# Side-chain replacements in a helical minibinder against the copper chaperone PCu(A)C

A histidine set among methionines gave this target site its character. The target was the copper chaperone PCu(A)C from *Psychrosphaera*, a member of a family that uses such side chains to bind copper.

Target sequence: MNKFLTLLIVLTGLYCQSTFALDIEVKNGVVRAPIPGMANTVGYMELTNNSNDNIILTSAKSAVADRVEVHDHIMNDGVMKMVKLDSLTITANETKRFQTGGLHLMFIGLDHKEAMKKTIDVTFIFQDGSEQVVTFNVKSIHQHHH

The binder was a minibinder of 72 residues, with two helices at the interface followed by a loop.

Starting design: MSEEEIERILERLEREVEELEEELERRRERGESEDDPEVKRTRREKERKIRIYAAYLFFGGPPSLVDGVLSQ

The histidine was H73, and the methionines around it were M38, M80, M82 and M106. In the starting model, F58 and F59 on the binder's helix 2 lay against this greasy patch. Helix 1 ran past a different surface, where its acidic residues E7, E11 and E14 faced the target's basic R32 and K139. The target's I35, P36 and I141 lay nearby.

Every verdict on binding below rested on a computed score for the interface, and the structures were modelled too; nothing was measured. Each mutant was compared with the reference, meaning the best design up to that point.

## 1. K46M + L65K + L70P

The first mutant differed from the starting design at one helix 2 position and two loop positions. K46 had no lasting contact with the target, L65 only grazed G78, V79 and M80, and L70 touched nothing steadily. Grafting K46M + L65K + L70P onto the reference was predicted to improve its grip on the target, and the mutant became the new reference. M46 still lacked a steady contact, while P70 lightly met N40, M82 and M106. K65 and D67 now formed backbone-to-backbone hydrogen bonds with M80. These bonds may have steadied the loop, but the three replacements could not be ranked against one another.

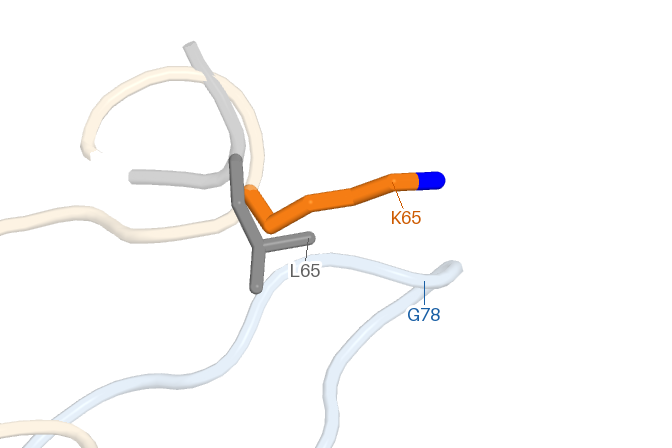
Close-up of L65K, with the old side chain in gray, the new one in orange and the target's G78 in blue. Only one of the repeated predictions is pictured each time, with dashes for its possible hydrogen bonds; the discussion ignores those that don't recur across predictions.

## 2. E3Q + E21D

Both replacements lay on helix 1. E3 formed a salt bridge with the target's R97, and E21 rested against P36. On the matter of E3Q + E21D, binding was predicted to improve, and the pair was carried forward. The side chain of Q3 hydrogen-bonded to the backbone of T100 instead of pairing with R97, and D21 stayed against P36. Elsewhere, E11 came to rest on I141, while F58 lost its contacts with N40 and T41. With contacts both won and lost, the model gave no clear reason for the gain.

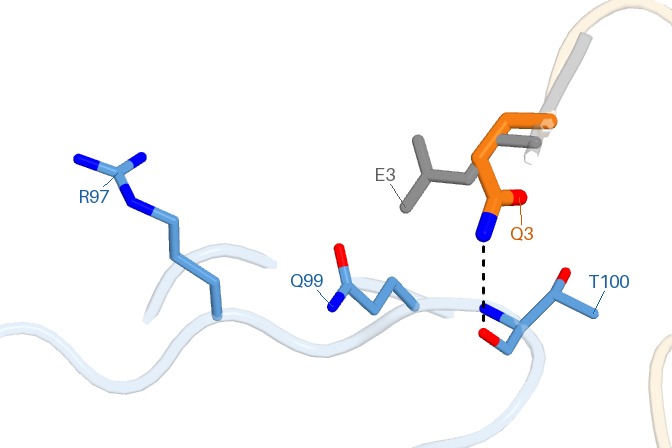
Close-up of E3Q with the target's R97, Q99 and T100.

## 3. E11S + M46L

In the reference, E11 on helix 1 lay against I141, and M46 on helix 2 now covered P36. The E11S + M46L form of the binder was predicted to grip the target far less tightly, so the reference was kept. The model did not place either new side chain reliably, and no new contacts could be read. Serine is much smaller than glutamate and may have covered I141 poorly, but the part played by M46L remained open.

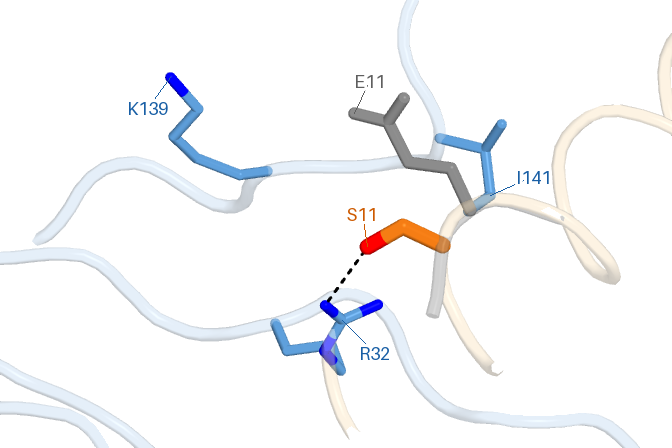
Close-up of E11S with the target's R32, K139 and I141.

## 4. G61A + D67E

Both positions were in the loop region. G61 had no steady contact, whereas D67 touched V79 and K81 and held M80 through a backbone-to-backbone hydrogen bond. Carrying G61A + D67E, the binder was, in relation to the reference, improved in predicted binding, and it became the new reference. A61 remained clear of the target. E67 kept the backbone bond to M80 but not the contacts with V79 and K81. K65 also bonded to M80, backbone to backbone, and F58 again reached N40 and T41. The fuller contact of F58's large ring may have helped, although neither replacement could be credited alone.

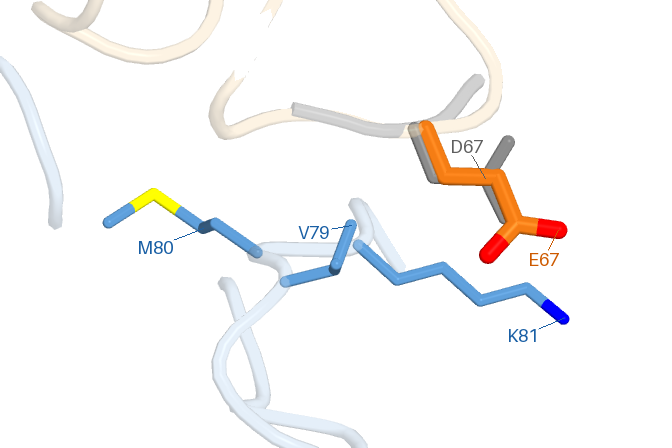
Close-up of D67E with the target's V79, M80 and K81.

## 5. E18H + M46L + K65V

E18 on helix 1 lay against P36 and H142 and hydrogen-bonded to H142. M46 covered P36, and K65 held M80 by its backbone. Grafting E18H + M46L + K65V onto the reference was predicted to loosen its grip on the target severely, and the mutant was set aside. None of the three new side chains had a trustworthy position. Histidine lacks the negative charge that glutamate held beside H142, a possible cost, but the model could not separate it from the effects of M46L and K65V.

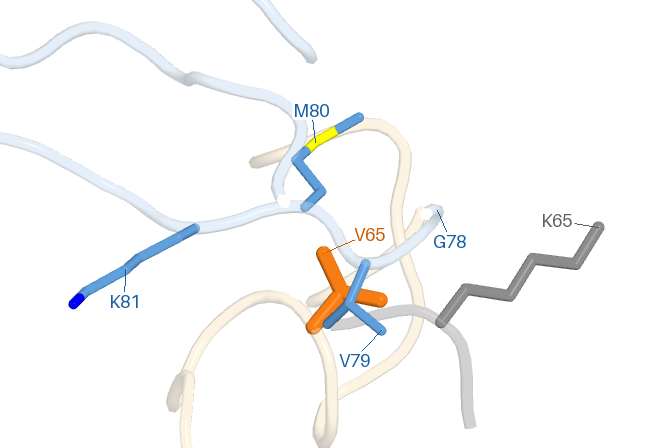
Close-up of K65V laid onto the earlier design's pose, with the target's G78, V79, M80 and K81.

## 6. E14Q + Y53K

E14, on helix 1, formed a salt bridge with R32 and also touched I35 and I141. Y53, on helix 2, lay against I35 and M38. On the matter of E14Q + Y53K, binding was predicted to suffer badly, and the reference stood. Q14 kept only I141, and K53 only I35. L10 lost R32, V17 lost I35 and D21 lost P36, while A54 gained M38 and L57 gained I35. Glutamine is neutral and could not replace the salt bridge to R32, which probably contributed to the loss.

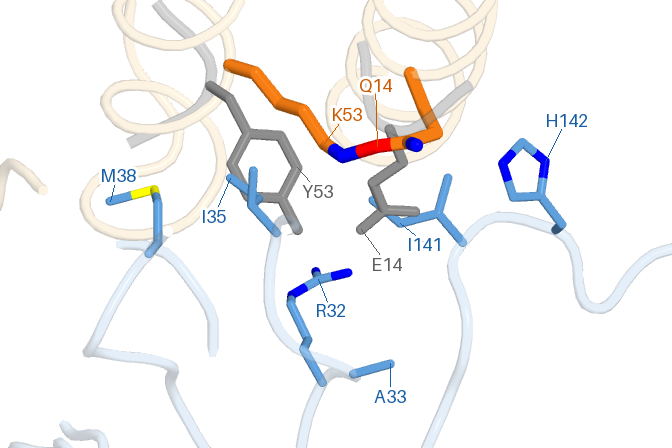
Close-up of Y53K and E14Q with the target's R32, A33, I35, M38, I141 and H142.

## 7. E7D + E14W + K65W

E7 on helix 1 bridged both R32 and K139, E14 paired with R32 beside I35 and I141, and K65 held M80 by its backbone. The E7D + E14W + K65W form of the binder was predicted to grip the target far less tightly, and it was not adopted. D7 kept R32 but lost K139. W14 spread over A33, P34, I35 and H142, and W65 retained the backbone bond. V17 gained P36, L57 gained a hydrogen bond to Y44 through its own backbone, and L10 lost R32. Tryptophan's added surface probably did not make up for the missing negative charge opposite R32.

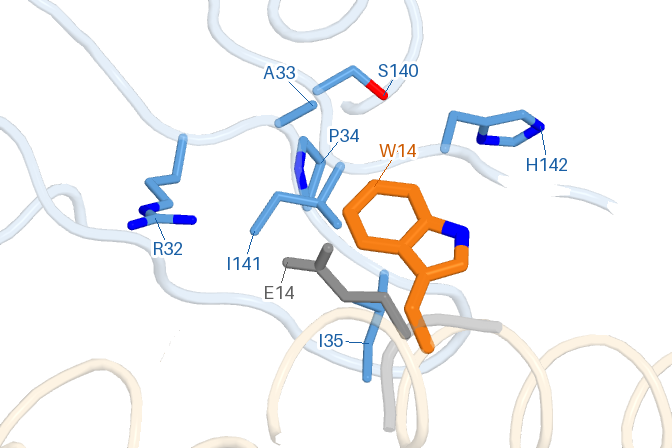
Close-up of E14W with the target's R32, A33, P34, I35, S140, I141 and H142.

## 8. M46N + L57T

Both residues were on helix 2, M46 against P36 and L57 against V42. Carrying M46N + L57T, the binder was, in relation to the reference, impaired in predicted binding, so the reference was retained. N46 made no steady contact, whereas T57 still met V42. A54 gained M38, but I6 lost T100 and L10 lost R32. Asparagine is more polar than methionine and probably suited the surface of P36 less well, though L57T could not be excluded as a cause.

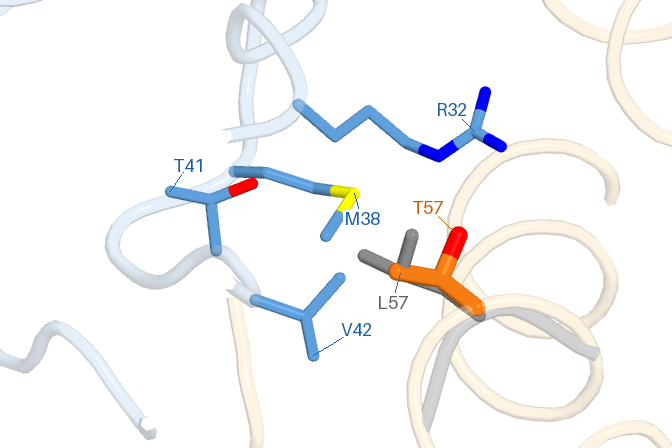
Close-up of L57T with the target's R32, M38, T41 and V42.

## 9. Q3E + D21E

This mutant returned two helix 1 positions to their starting residues. Q3 hydrogen-bonded to the backbone of T100, and D21 touched P36. Grafting Q3E + D21E onto the reference was predicted to leave its grip on the target essentially unchanged, and the reference was kept. E3 recovered its salt bridge with R97, E21 stayed on P36, and V17 also reached P36. One polar contact had been exchanged for another, which may explain the near tie.

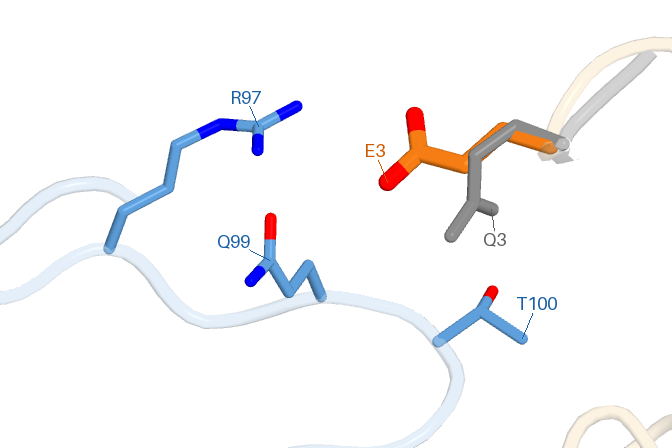
Close-up of Q3E with the target's R97, Q99 and T100.

## 10. E7K + Y53F

E7 formed salt bridges with R32 and K139, and Y53 lay against I35 and M38. On the matter of E7K + Y53F, binding was predicted to suffer, and neither replacement was kept. K7 had no steady contact, whereas F53 preserved both of the tyrosine's. V17 gained P36, but I6 lost T100, L10 lost R32 and E18 lost its hydrogen bond to H142. Lysine brought a positive charge towards two basic target residues, and the repulsion probably hurt.

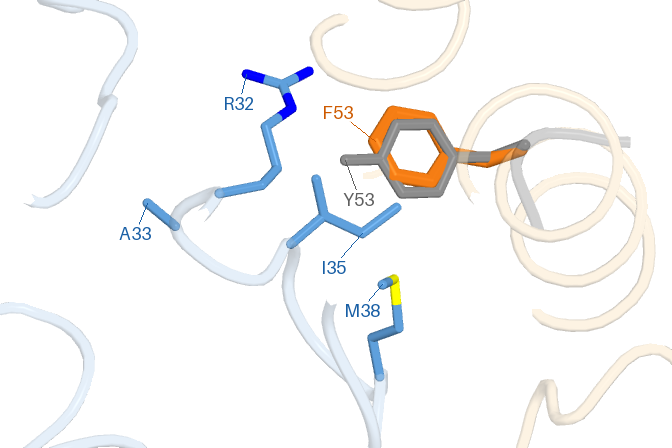
Close-up of Y53F with the target's R32, A33, I35 and M38.

## 11. L10A + E18P + V66Y

L10 covered R32, E18 met P36 and H142 with a hydrogen bond to the latter, and V66 in the loop brushed V79 and M80. The L10A + E18P + V66Y form of the binder was predicted to grip the target less tightly, and the reference remained in place. A10 only skimmed R32, P18 kept P36 but not H142, and Y66 had no steady contact. Q3 gained Q99 and E7 a hydrogen bond to T100, while F59 lost M80 and K81 and P70 lost M106. Proline's side chain cannot hydrogen-bond to H142, one likely cost among several possible ones.

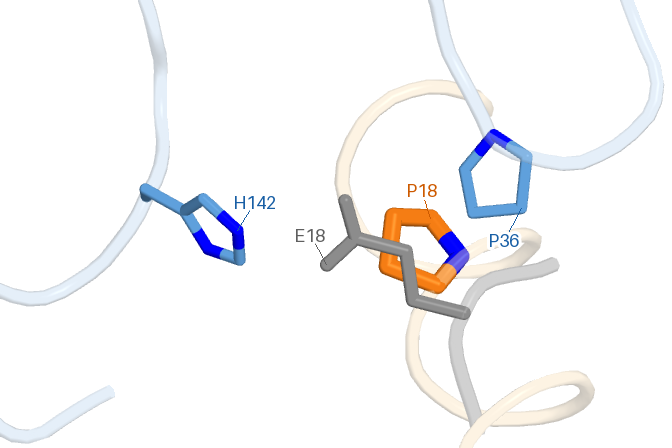
Close-up of E18P with the target's P36 and H142.

## 12. R15K + Y53Q + F58M

R15 on helix 1 grazed I141, and Y53 lay on I35 and M38. F58 touched M38, N40, T41, V42, M82 and M106, and its backbone hydrogen-bonded to H73. Carrying R15K + Y53Q + F58M, the binder was, in relation to the reference, severely impaired in predicted binding, and it was discarded. K15 lost its slight contact and Q53 kept only I35. M58 retained the backbone bond but, of the side-chain contacts, only M82 and M106. Q3 gained Q99 and a further contact with T100, and L57 gained I35; E11 lost I141, and both E14 and V17 lost I35. Methionine has no aromatic ring and probably filled F58's place incompletely.

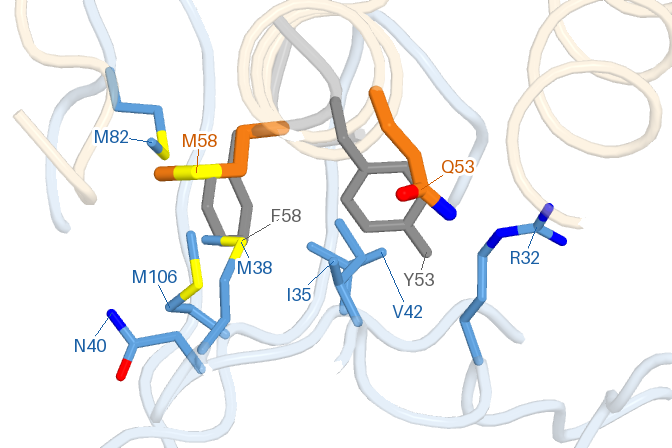
Close-up of F58M and Y53Q with the target's R32, I35, M38, N40, V42, M82 and M106.

## 13. F58L + K65F

F58 again stood at the centre of its six contacts, and K65 held M80 by its backbone. Grafting F58L + K65F onto the reference was predicted to loosen its grip on the target, and the reference was unchanged. L58 kept the backbone bond to H73 and touched only M82 and M106. F65 preserved the bond to M80, A54 gained M38, and L57 gained a backbone hydrogen bond to Y44. Leucine is nonpolar but smaller than phenylalanine, which probably explains its narrower contact.

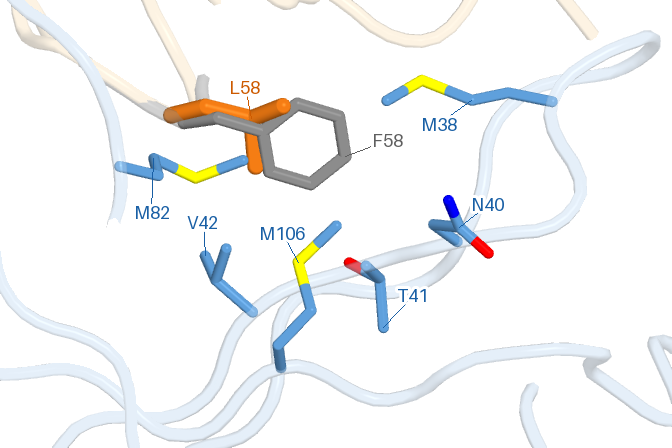
Close-up of F58L with the target's M38, N40, T41, V42, M82 and M106.

## 14. E18L + V66I + Q72K

E18 contacted P36 and hydrogen-bonded to H142, V66 skimmed V79 and M80, and Q72 near the chain's end brushed G37. On the matter of E18L + V66I + Q72K, binding was predicted to suffer, and the mutant was not carried forward. L18 still touched P36 and H142 but without the hydrogen bond. I66 and K72 made no steady contacts, and P70 lost M82 and M106. Leucine's nonpolar side chain could not restore the polar link to H142, a probable part of the loss.

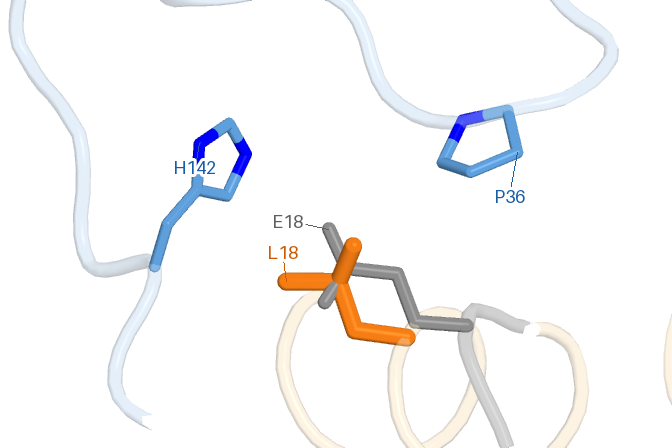
Close-up of E18L with the target's P36 and H142.

## 15. I6Y + E14M + F58Q

I6 on helix 1 lay on T100, E14 paired with R32, and F58 covered its patch from M38 to M106. The I6Y + E14M + F58Q form of the binder was predicted to grip the target far less tightly, and the reference was retained. The new side chains could not be positioned dependably, so no contacts were interpreted. Glutamine's polar group was probably a poor match for the methionines around F58, but the three effects were inseparable.

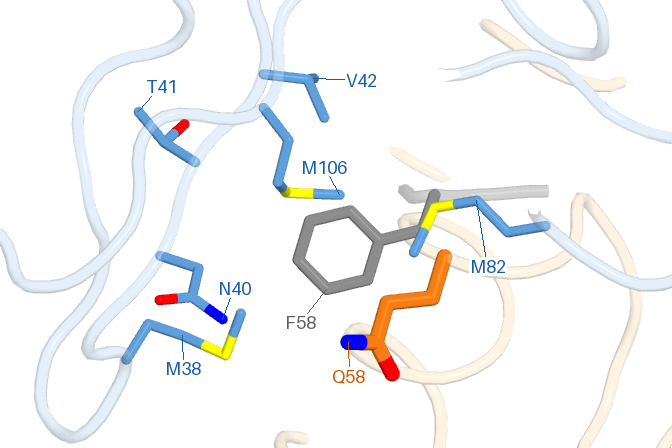
Close-up of F58Q with the target's M38, N40, T41, V42, M82 and M106.

## 16. I50W + F59Q

Both residues were on helix 2. I50 touched G37 and M38, and F59 lay across H73, M80, K81 and M82. Carrying I50W + F59Q, the binder was, in relation to the reference, severely impaired in predicted binding, and it was rejected. W50 reached I35, P36, G37 and M38, and its side chain hydrogen-bonded to the backbone of P36. Q59 only brushed F59's former partners and G101. V17 gained P36, while P70 lost M82 and M106. Replacing an aromatic ring with a polar amide beside M80 and M82 was probably unfavourable, though I50W was not tested alone.

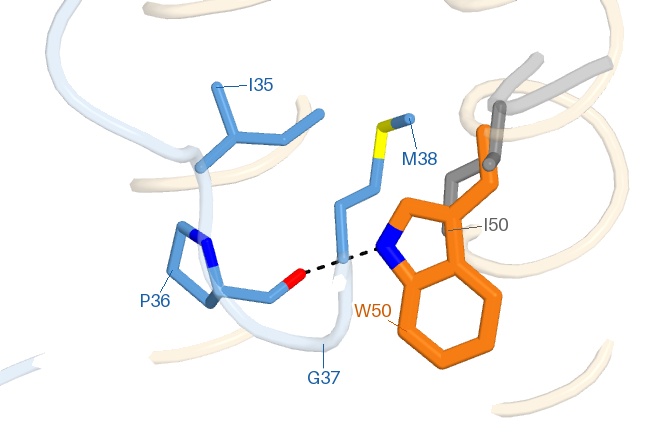
Close-up of I50W with the target's I35, P36, G37 and M38.

## 17. E11M + E14D + Y53M

E11 rested on I141, E14 bridged to R32 beside I35 and I141, and Y53 covered I35 and M38. Grafting E11M + E14D + Y53M onto the reference was predicted to loosen its grip on the target greatly, and the reference stood. M11 moved to H145. D14 touched I141 and H142, with a hydrogen bond to H142, but no longer paired with R32. M53 kept only I35. A54 gained M38 and L57 gained I35; L10 lost R32, V17 lost I35 and D21 lost P36. Aspartate has the same charge as glutamate but is shorter, which may have cost it the pairing with R32.

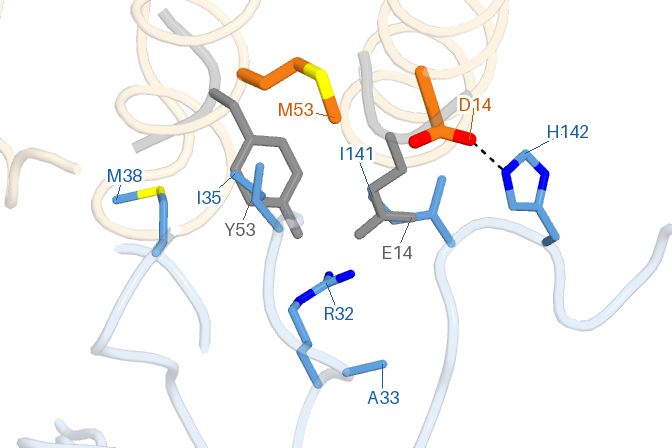
Close-up of E14D and Y53M with the target's R32, A33, I35, M38, I141 and H142.

## The best design

The best design was the fourth mutant, which combined K46M, L65K, L70P, E3Q, E21D, G61A and D67E. It was predicted to bind far better than the starting design.

Final design: MSQEEIERILERLEREVEELDEELERRRERGESEDDPEVKRTRREMERKIRIYAAYLFFGAPPSKVEGVPSQ

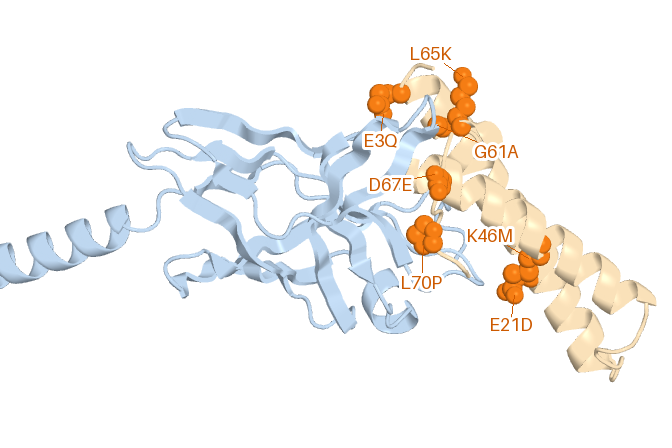
The whole final complex, with the target in pale blue, the binder in pale orange and the side chains that differ from the start as orange spheres.

## What this target wants from a binder

The predictions favored a large aromatic side chain at 58, against M38, V42, M82 and M106. Leucine, methionine and glutamine there all accompanied losses, even where the backbone bond to H73 survived. Phenylalanine at 59, facing H73, M80 and M82, also appeared worth keeping, on the evidence of one paired replacement. At 53, an aromatic residue seemed best for covering I35 and M38: phenylalanine preserved both contacts, whereas lysine, glutamine and methionine did not.

On helix 1, the predictions favored glutamate at 7 and 14, facing R32, with E7 also reaching K139. Glutamine, tryptophan, methionine and aspartate at 14 all came with large losses, so both charge and length may matter. Glutamate at 18 suited H142, and at 11 it suited I141. M46 was the safest choice beside P36, since leucine and asparagine there both appeared in weaker mutants. Because these replacements were always made in company, their separate costs remain uncertain.

The loop seemed to need its backbone bonds to M80 more than any particular side chain at 65, where lysine, tryptophan and phenylalanine all kept the bond. Glutamine or glutamate at 3, and aspartate or glutamate at 21, looked interchangeable as pairs. What the predictions advised against was a positive charge facing R32 and K139, small or polar substitutes for the aromatic residues of helix 2, and the assumption that more contact means better binding: tryptophan at 14 and at 50 touched more of the target's residues, yet both mutants were predicted to be far weaker.